# Fitting a minibinder to a phosphatase domain surface

The site in question mixes greasy side chains with positively charged ones, and the two make different demands. A partner has to shield the nonpolar surface from water while leaving each charge either solvated or paired. The target is a tyrosine specific protein phosphatases domain-containing protein from Actinomycetota, possibly just one domain of it, and the binder is a helical minibinder of 71 residues.

Target sequence: MNKVKDSVMVSDPASWWRRLCRVTDQLHLCGDLPQSFWGARRNLKGWVDDGITHIVDVRGEYSDEDLVKKLQPQVVYAFHGTHDNGGPQKNSWFNEAVDSVVAAIRADPRNQVVVHCHMGVNRAPSLAFAAMLELGFNITDALTAIRSSRPIARILYADSAVRWYGNRHGWSEQKIAEACREAKNWHKQNPVDAGWVISRIRKEERVNACK

Starting design: SKEKKKELLEEAIRFAKRHGFSESQIEELEKLKKKDVSLEELIEMLEEFIDIFGKSEEEKKKFKKLLKKYQ

The predicted pose of the binder on its target:
Amino acid sequence: MNKVKDSVMVSDPASWWRRLCRVTDQLHLCGDLPQSFWGARRNLKGWVDDGITHIVDVRGEYSDEDLVKKLQPQVVYAFHGTHDNGGPQKNSWFNEAVDSVVAAIRADPRNQVVVHCHMGVNRAPSLAFAAMLELGFNITDALTAIRSSRPIARILYADSAVRWYGNRHGWSEQKIAEACREAKNWHKQNPVDAGWVISRIRKEERVNACK
Amino acid sequence: SKEKKKELLEEAIRFAKRHGFSESQIEELEKLKKKDVSLEELIEMLEEFIDIFGKSEEEKKKFKKLLKKYQ
Repeated sequence: MNKVKDSVMVSDPASWWRRLCRVTDQLHLCGDLPQSFWGARRNLKGWVDDGITHIVDVRGEYSDEDLVKKLQPQVVYAFHGTHDNGGPQKNSWFNEAVDSVVAAIRADPRNQVVVHCHMGVNRAPSLAFAAMLELGFNITDALTAIRSSRPIARILYADSAVRWYGNRHGWSEQKIAEACREAKNWHKQNPVDAGWVISRIRKEERVNACK
Repeated sequence: SKEKKKELLEEAIRFAKRHGFSESQIEELEKLKKKDVSLEELIEMLEEFIDIFGKSEEEKKKFKKLLKKYQ
């Protein structure tokens, strides 16, 4: 017998913050590089050693473009910043950011894309979800793959992604509404205590400020 | 050796102070005192540091000449 609601608390959320999580053969999720120079250098080198070739950064508050260009000039960096304010994400942002991810994946089967925001909880997982829809995943498979690989991923903007995808592909409003209900039902059956996750990462961030 | 790493890092920090590097850049160099890295890795890290934060090619060249004393 499978229980729909096992646990809403991830046992060690801060350990997932900057862990590089493989979602598909070519798509990865992570929190951001550390803000200290030596930390960013070390973690970026780790991404490259793990095969990352493309970085898609969706933080509205900060960009590592110059740092990446100087430390690992072979890595393609795309900046598509947005804010994590809880409201709907704009279609124009999805258009540009999804095209960056999908183009990189389709250009070469050896390309390895990491999508990241600050904590890797909402913005980056929601973009990864939108990109997976564009790549042909159905809603439930995409959400499940993200959550299975990265248990802290709340994927807050999944409704915005579904609406964007349906609008891009000419869906009726009824079809969009049905798809949004599917994503909402998945979230009800697969809850994550995002407040707890975020608070634990912020606590770790304060500890690391001395490093 | 541990003695050479200390000497190199102290010279690098003095260089950064003389050449007007920012407080945050000097703080990043100070953090290297606590890192358990080889002399060779320290030299590589300092080379990358000056390539990114050096203000001119002359300054970068002087700093790299300092690093060569420890190679």

All structures and outcomes here are computed rather than measured, so real binding may differ. Each trial makes an edit to the working design, meaning the best one so far. At the outset, the binder cannot be placed on the target with confidence.

## 1. M45W

Met45, in the binder's third helix, has no contacts we can trust while the placement is uncertain. At first look, M45W seems to hurt predicted binding. The tryptophan variant is also unplaced, so there are no contacts to explain the loss, and methionine stays.

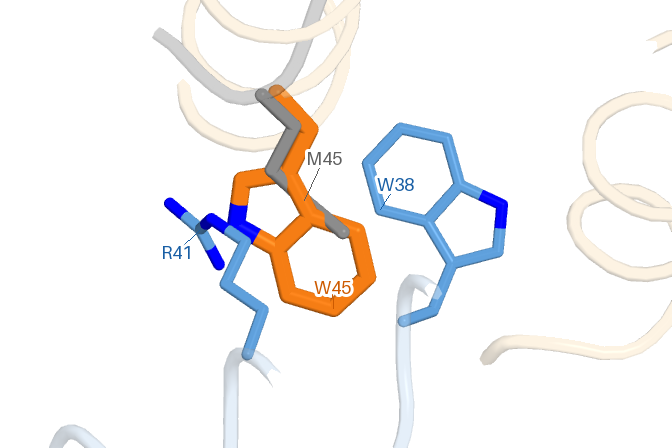
M45W is shown with the old side chain in gray, the new one in orange, and target Trp38 and Arg41 in blue. Only one of the repeated predictions is pictured each time, with dashes for its possible hydrogen bonds; some don't hold up in repeat predictions, and the text doesn't count them.

## 2. Q71A

Q71A trims the binder's C-terminal glutamine, which has no assignable partner. Next to the working design, the variant is predicted to bind about equally well. Removing the amide leaves the docking unresolved, and the edit is not kept.

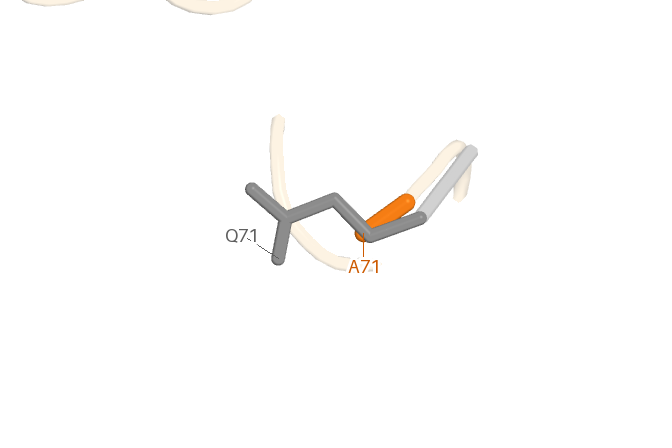
Q71A is shown with no target residue near enough to draw.

## 3. E44S

E44S exchanges an acid in the binder's third helix, again without known contacts, for a small hydroxyl side chain. If this edit is made, the binder is expected to bind much as before. It still finds no reliable position on the target, and Glu44 remains.

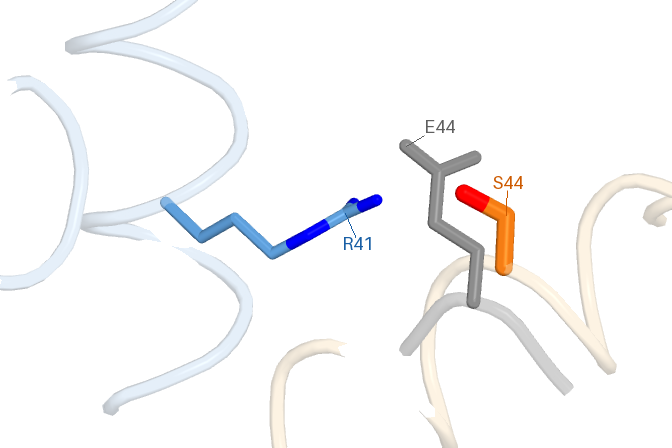
E44S is shown with target Arg41.

## 4. E48D

E48D shortens another third-helix glutamate, whose partners are likewise undefined, by one methylene. With this edit, the binder ranks above the working design in predicted binding.

There is now an interface to read: Asp48 lies against target Arg41 and Leu71 and forms a salt bridge with the arginine. Aspartate has one fewer rotatable bond than glutamate, so it may hold the charge in place at a lower entropic cost. E48D is carried forward.

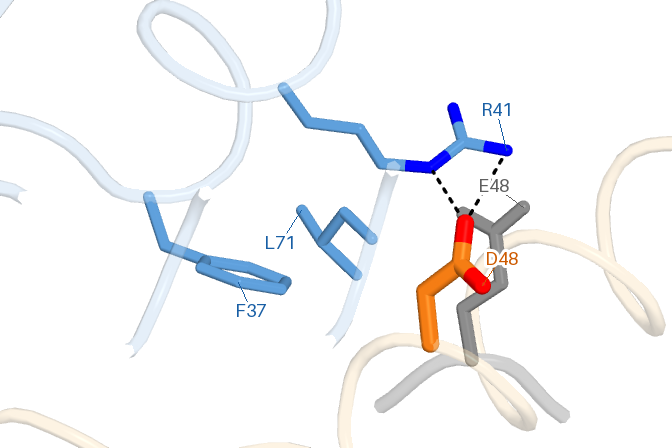
E48D is shown with target Phe37, Arg41 and Leu71.

## 5. K4R

Lys4, in the binder's first helix, makes no lasting contact with the target. On a quick pass, K4R looks neutral for predicted binding. Arginine keeps the charge and also finds no steady partner, so lysine is retained.

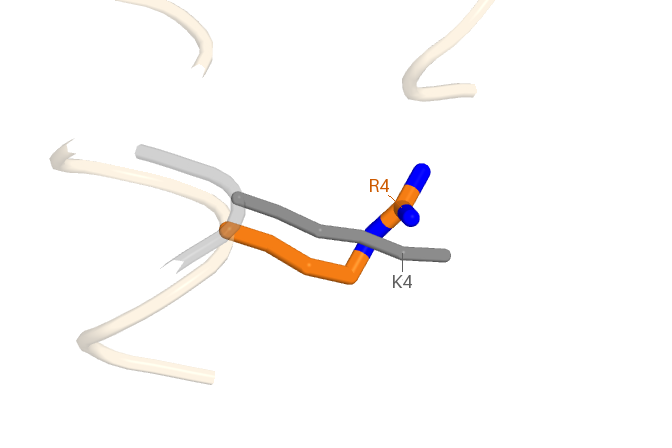
K4R is shown with no target residue in drawing range.

## 6. E40A

E40A removes a carboxylate from the binder's third helix, at a position that does not consistently touch the target. Compared with the working design, modelled binding is about the same. Alanine is equally uninvolved, which suggests that this charge matters little to the interface. The edit is set aside.

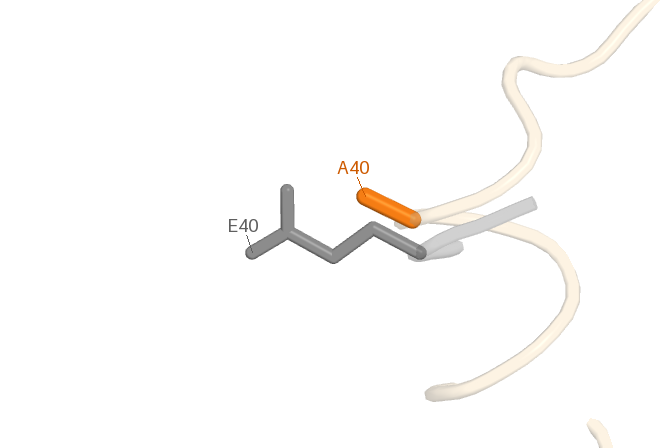
E40A is shown without target residues, none being close enough.

## 7. L32F

Leu32, in the binder's second helix, rests against target Trp38, and L32F puts an aromatic ring in its place. If the edit is made, the binder is predicted to bind far worse. The complex loses its defined arrangement. Aromatic rings can pair well, but a larger, rigid phenyl group probably cannot fit beside this indole as leucine does. Leu32 stays.

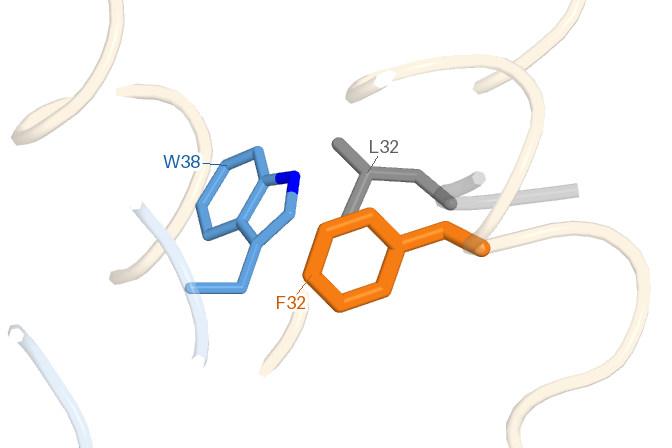
L32F is shown with target Trp38.

## 8. I52V

Ile52, in the binder's third helix, touches target Phe37, Leu67, Lys70 and Leu71. I52V takes away one carbon while keeping the beta branch. With it, predicted binding ranks far above that of the working design.

Val52 still nestles among target Phe37, Leu67 and Leu71, and in place of the packing against Lys70, its backbone makes a hydrogen bond to that residue. The smaller side chain plausibly lets the helix settle close enough for this bond without giving up its hydrophobic seat. I52V joins E48D in the working design.

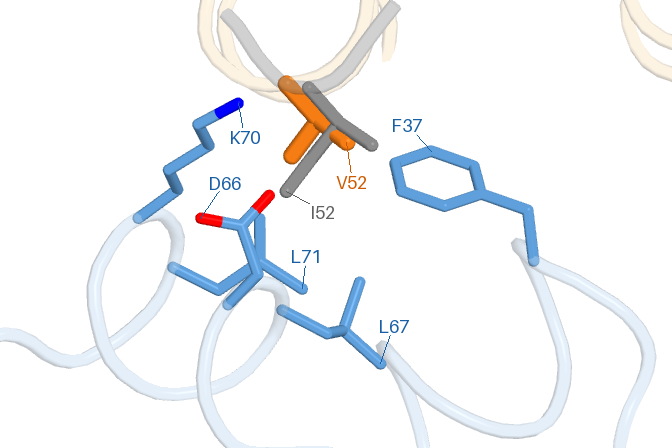
I52V is shown with target Phe37, Asp66, Leu67, Lys70 and Leu71.

## 9. F49I

One helical turn back, binder Phe49 meets both Phe37 and Trp38 of the target. A first reading of F49I is that it badly hurts predicted binding. The variant can no longer be docked with confidence. A short, branched isoleucine likely lacks the reach and flat face needed to span the two target rings, and Phe49 is kept.

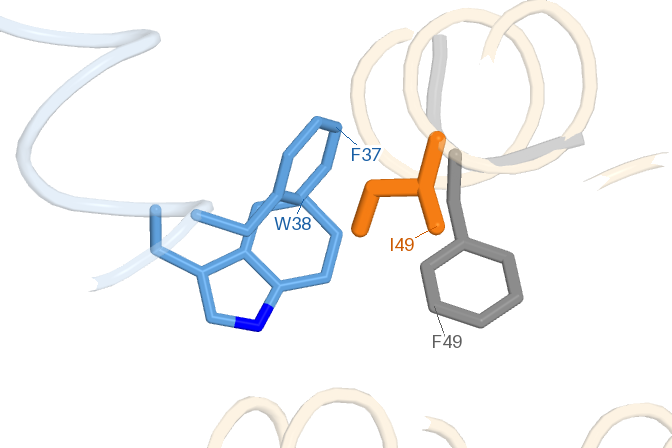
F49I is shown with target Phe37 and Trp38, the variant laid onto the earlier design's pose.

## 10. K64R

K64R swaps one basic residue for another in the binder's fourth helix, where Lys64 has no regular target partner. Beside the working design, the variant is expected to bind about as well. Arg64 likewise stays out of the interface and is not adopted.

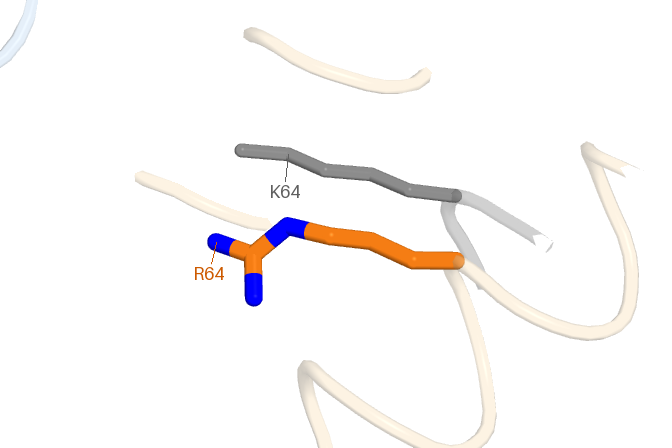
K64R is shown with no target residue close enough to include.

## 11. K35M

Lys35 sits in a binder loop near target Arg42, one positive charge beside another. If K35M is made, the binder is predicted to bind better.

Met35 leans on target Trp38, and elsewhere binder Val52 picks up packing against target Lys70. The edit probably both relieves repulsion and covers more of the indole, though this trial cannot separate the effects. The working design becomes K35M/E48D/I52V.

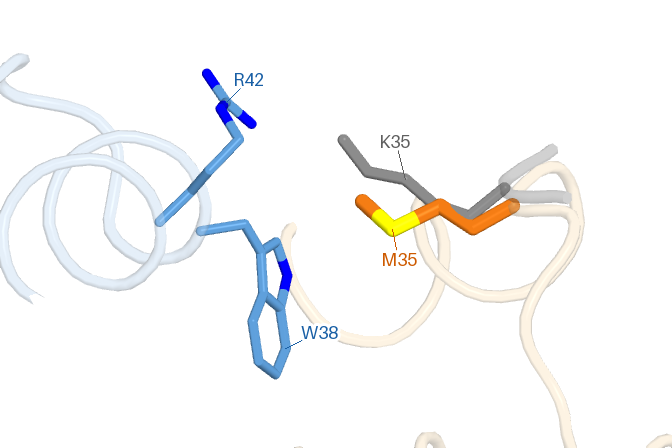
K35M is shown with target Trp38 and Arg42.

## 12. F53E

Phe53, in the binder's third helix, lies against target Phe37, and F53E replaces its ring with an acid. With this edit, the binder ranks alongside the working design in computed binding. Glu53 only grazes Phe37, so full ring-to-ring contact appears dispensable here. With nothing gained, Phe53 remains.

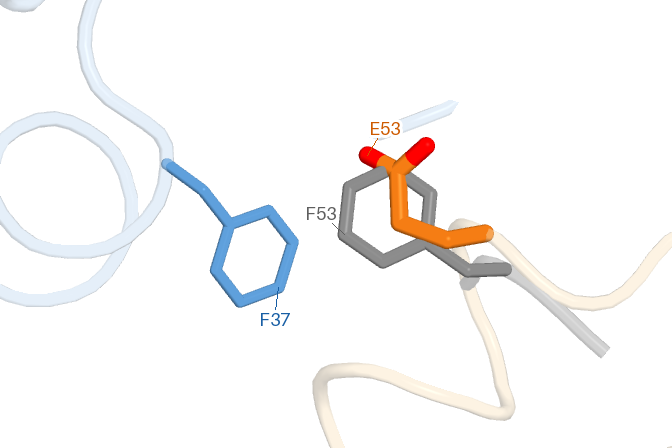
F53E is shown with target Phe37.

## 13. D48E

Binder Asp48 touches target Leu71 and pairs with Arg41, and D48E restores the original glutamate. On a quick pass, the edit seems to hurt modelled binding.

Glu48 keeps both neighbours and the salt bridge, and binder Glu28 even gains a hydrogen bond to the backbone of target Trp38. The contacts therefore do not explain the loss. It does agree with trial 4 in favoring the shorter acid, and Asp48 stays.

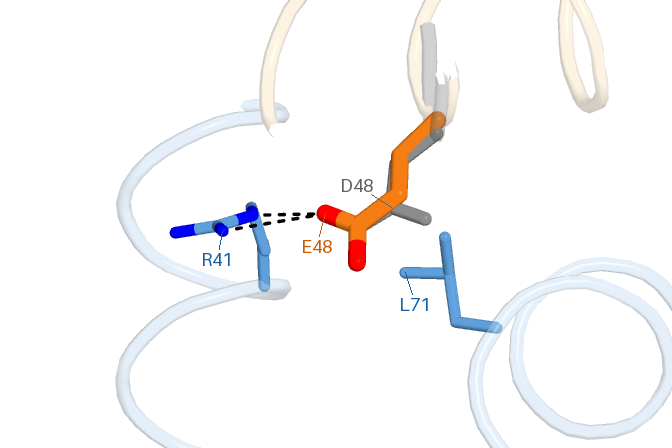
D48E is shown with target Arg41 and Leu71.

## 14. D48G

D48G removes the side chain through which binder Asp48 engages target Arg41 and Leu71. Next to the working design, the variant is predicted to bind far worse. Gly48 merely brushes target Phe37 and Leu71, and the salt bridge is gone. The lost charge pair and packing are the likely causes, and glycine may also loosen the helix. The edit is dropped.

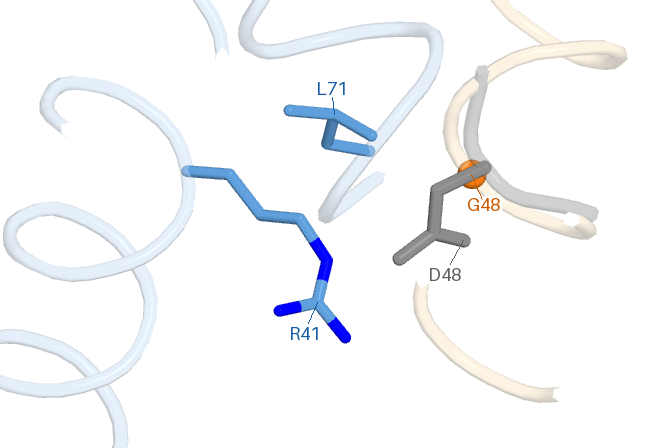
D48G is shown with target Arg41 and Leu71.

## 15. F53S

F53S puts a small polar residue where binder Phe53 meets target Phe37. If it is made, binding is expected to be much weaker. Ser53 has no persistent target contact, although binder Lys31 now reaches target Trp38.

Since glutamate is tolerated here, loss of the ring cannot be the whole explanation. Phenylalanine and glutamate are both longer than serine and more at home in a helix, so reach or helix stability may be what counts. Phe53 is retained.

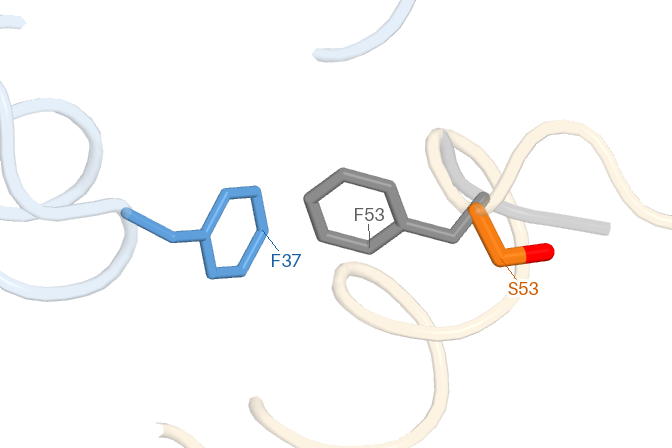
F53S is shown with target Phe37.

## 16. H19N

His19, in the binder's first helix, has no stable hold on the target. With H19N, predicted binding is roughly level with the working design. The new amide finds no partner either, as suits a position outside the interface, and histidine stays.

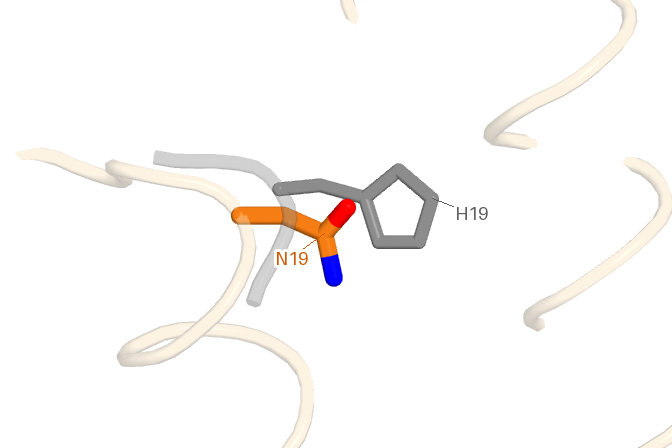
H19N is shown with no target residue near enough to appear.

## 17. E23Q

E23Q neutralizes a glutamate in the binder's second helix that makes no sustained target contact. At first look, it seems to leave predicted binding unchanged. Gln23 remains unengaged, and a new contact between binder Lys31 and target Trp38 brings no evident benefit. The edit is not carried forward.

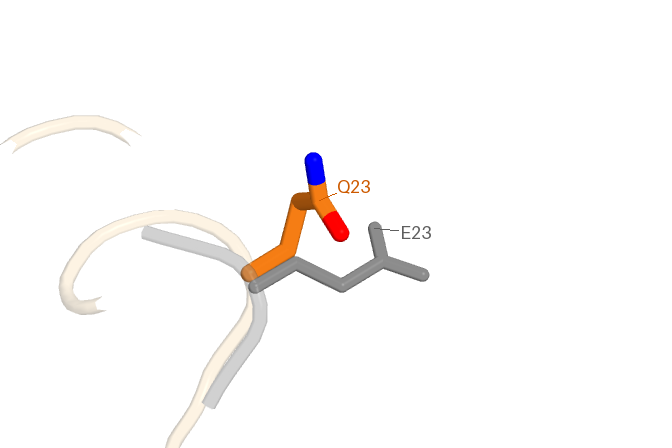
E23Q is shown with no target residue within drawing distance.

## 18. D48Y

D48Y places a bulky phenol where binder Asp48 sits against target Leu71 and bridges to Arg41. Compared with the working design, the variant is predicted to bind far worse. Its position on the target becomes uncertain. Tyrosine cannot supply the salt bridge and may crowd the site, so Asp48 is kept.

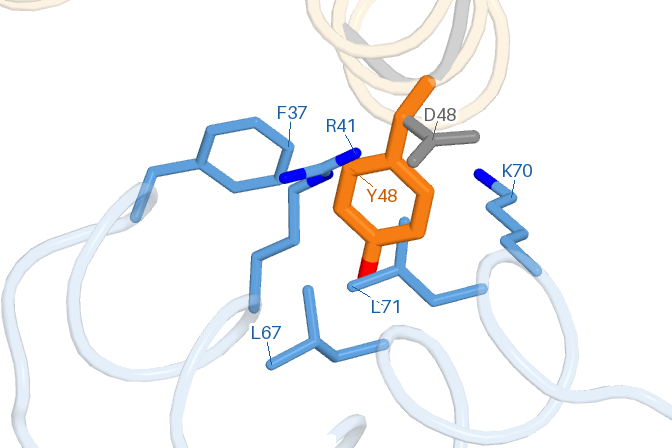
D48Y is shown with target Phe37, Arg41, Leu67, Lys70 and Leu71, the variant laid onto the earlier design's pose.

## What the target asks of a binder

The best design overall is K35M/E48D/I52V. Its predicted binding is far better than that of the starting design, and its interface is modelled with confidence.

Final design: SKEKKKELLEEAIRFAKRHGFSESQIEELEKLKKMDVSLEELIEMLEDFIDVFGKSEEEKKKFKKLLKKYQ

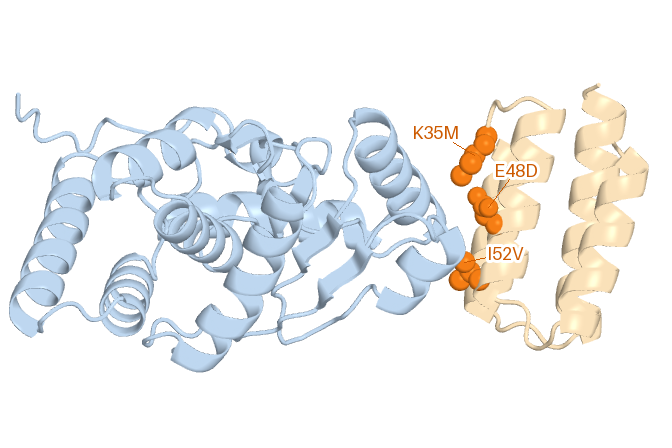
The whole final complex is shown with the target in pale blue, the binder in pale orange, and the K35M/E48D/I52V side chains as orange spheres.

The predictions favor a closely fitted nonpolar cover for target Phe37 and Trp38. Binder Leu32, Met35 and Met45 gather around Trp38, with Met45 also touching target Arg41. Binder Phe49 spans both rings, as does Glu28, which also hydrogen bonds to Trp38 but is never edited. Among the residues tried, the preferences are leucine at binder position 32, uncharged methionine at 35 and an aromatic ring at 49.

Along the binder's third helix, the predictions also favor a short acid at 48 to pair with target Arg41, and a compact valine at 52 to sit among target Phe37, Leu67, Lys70 and Leu71. Binder position 53 accepts phenylalanine or glutamate, but fares badly with serine.

They argue against aromatic bulk at binder positions 32 and 48, and against tryptophan at 45, though that is tried only in the unplaced starting design. They also disfavor lengthening or removing the acid at 48 and leaving a lysine beside target Arg42. The edits tried away from the interface make little difference to predicted binding.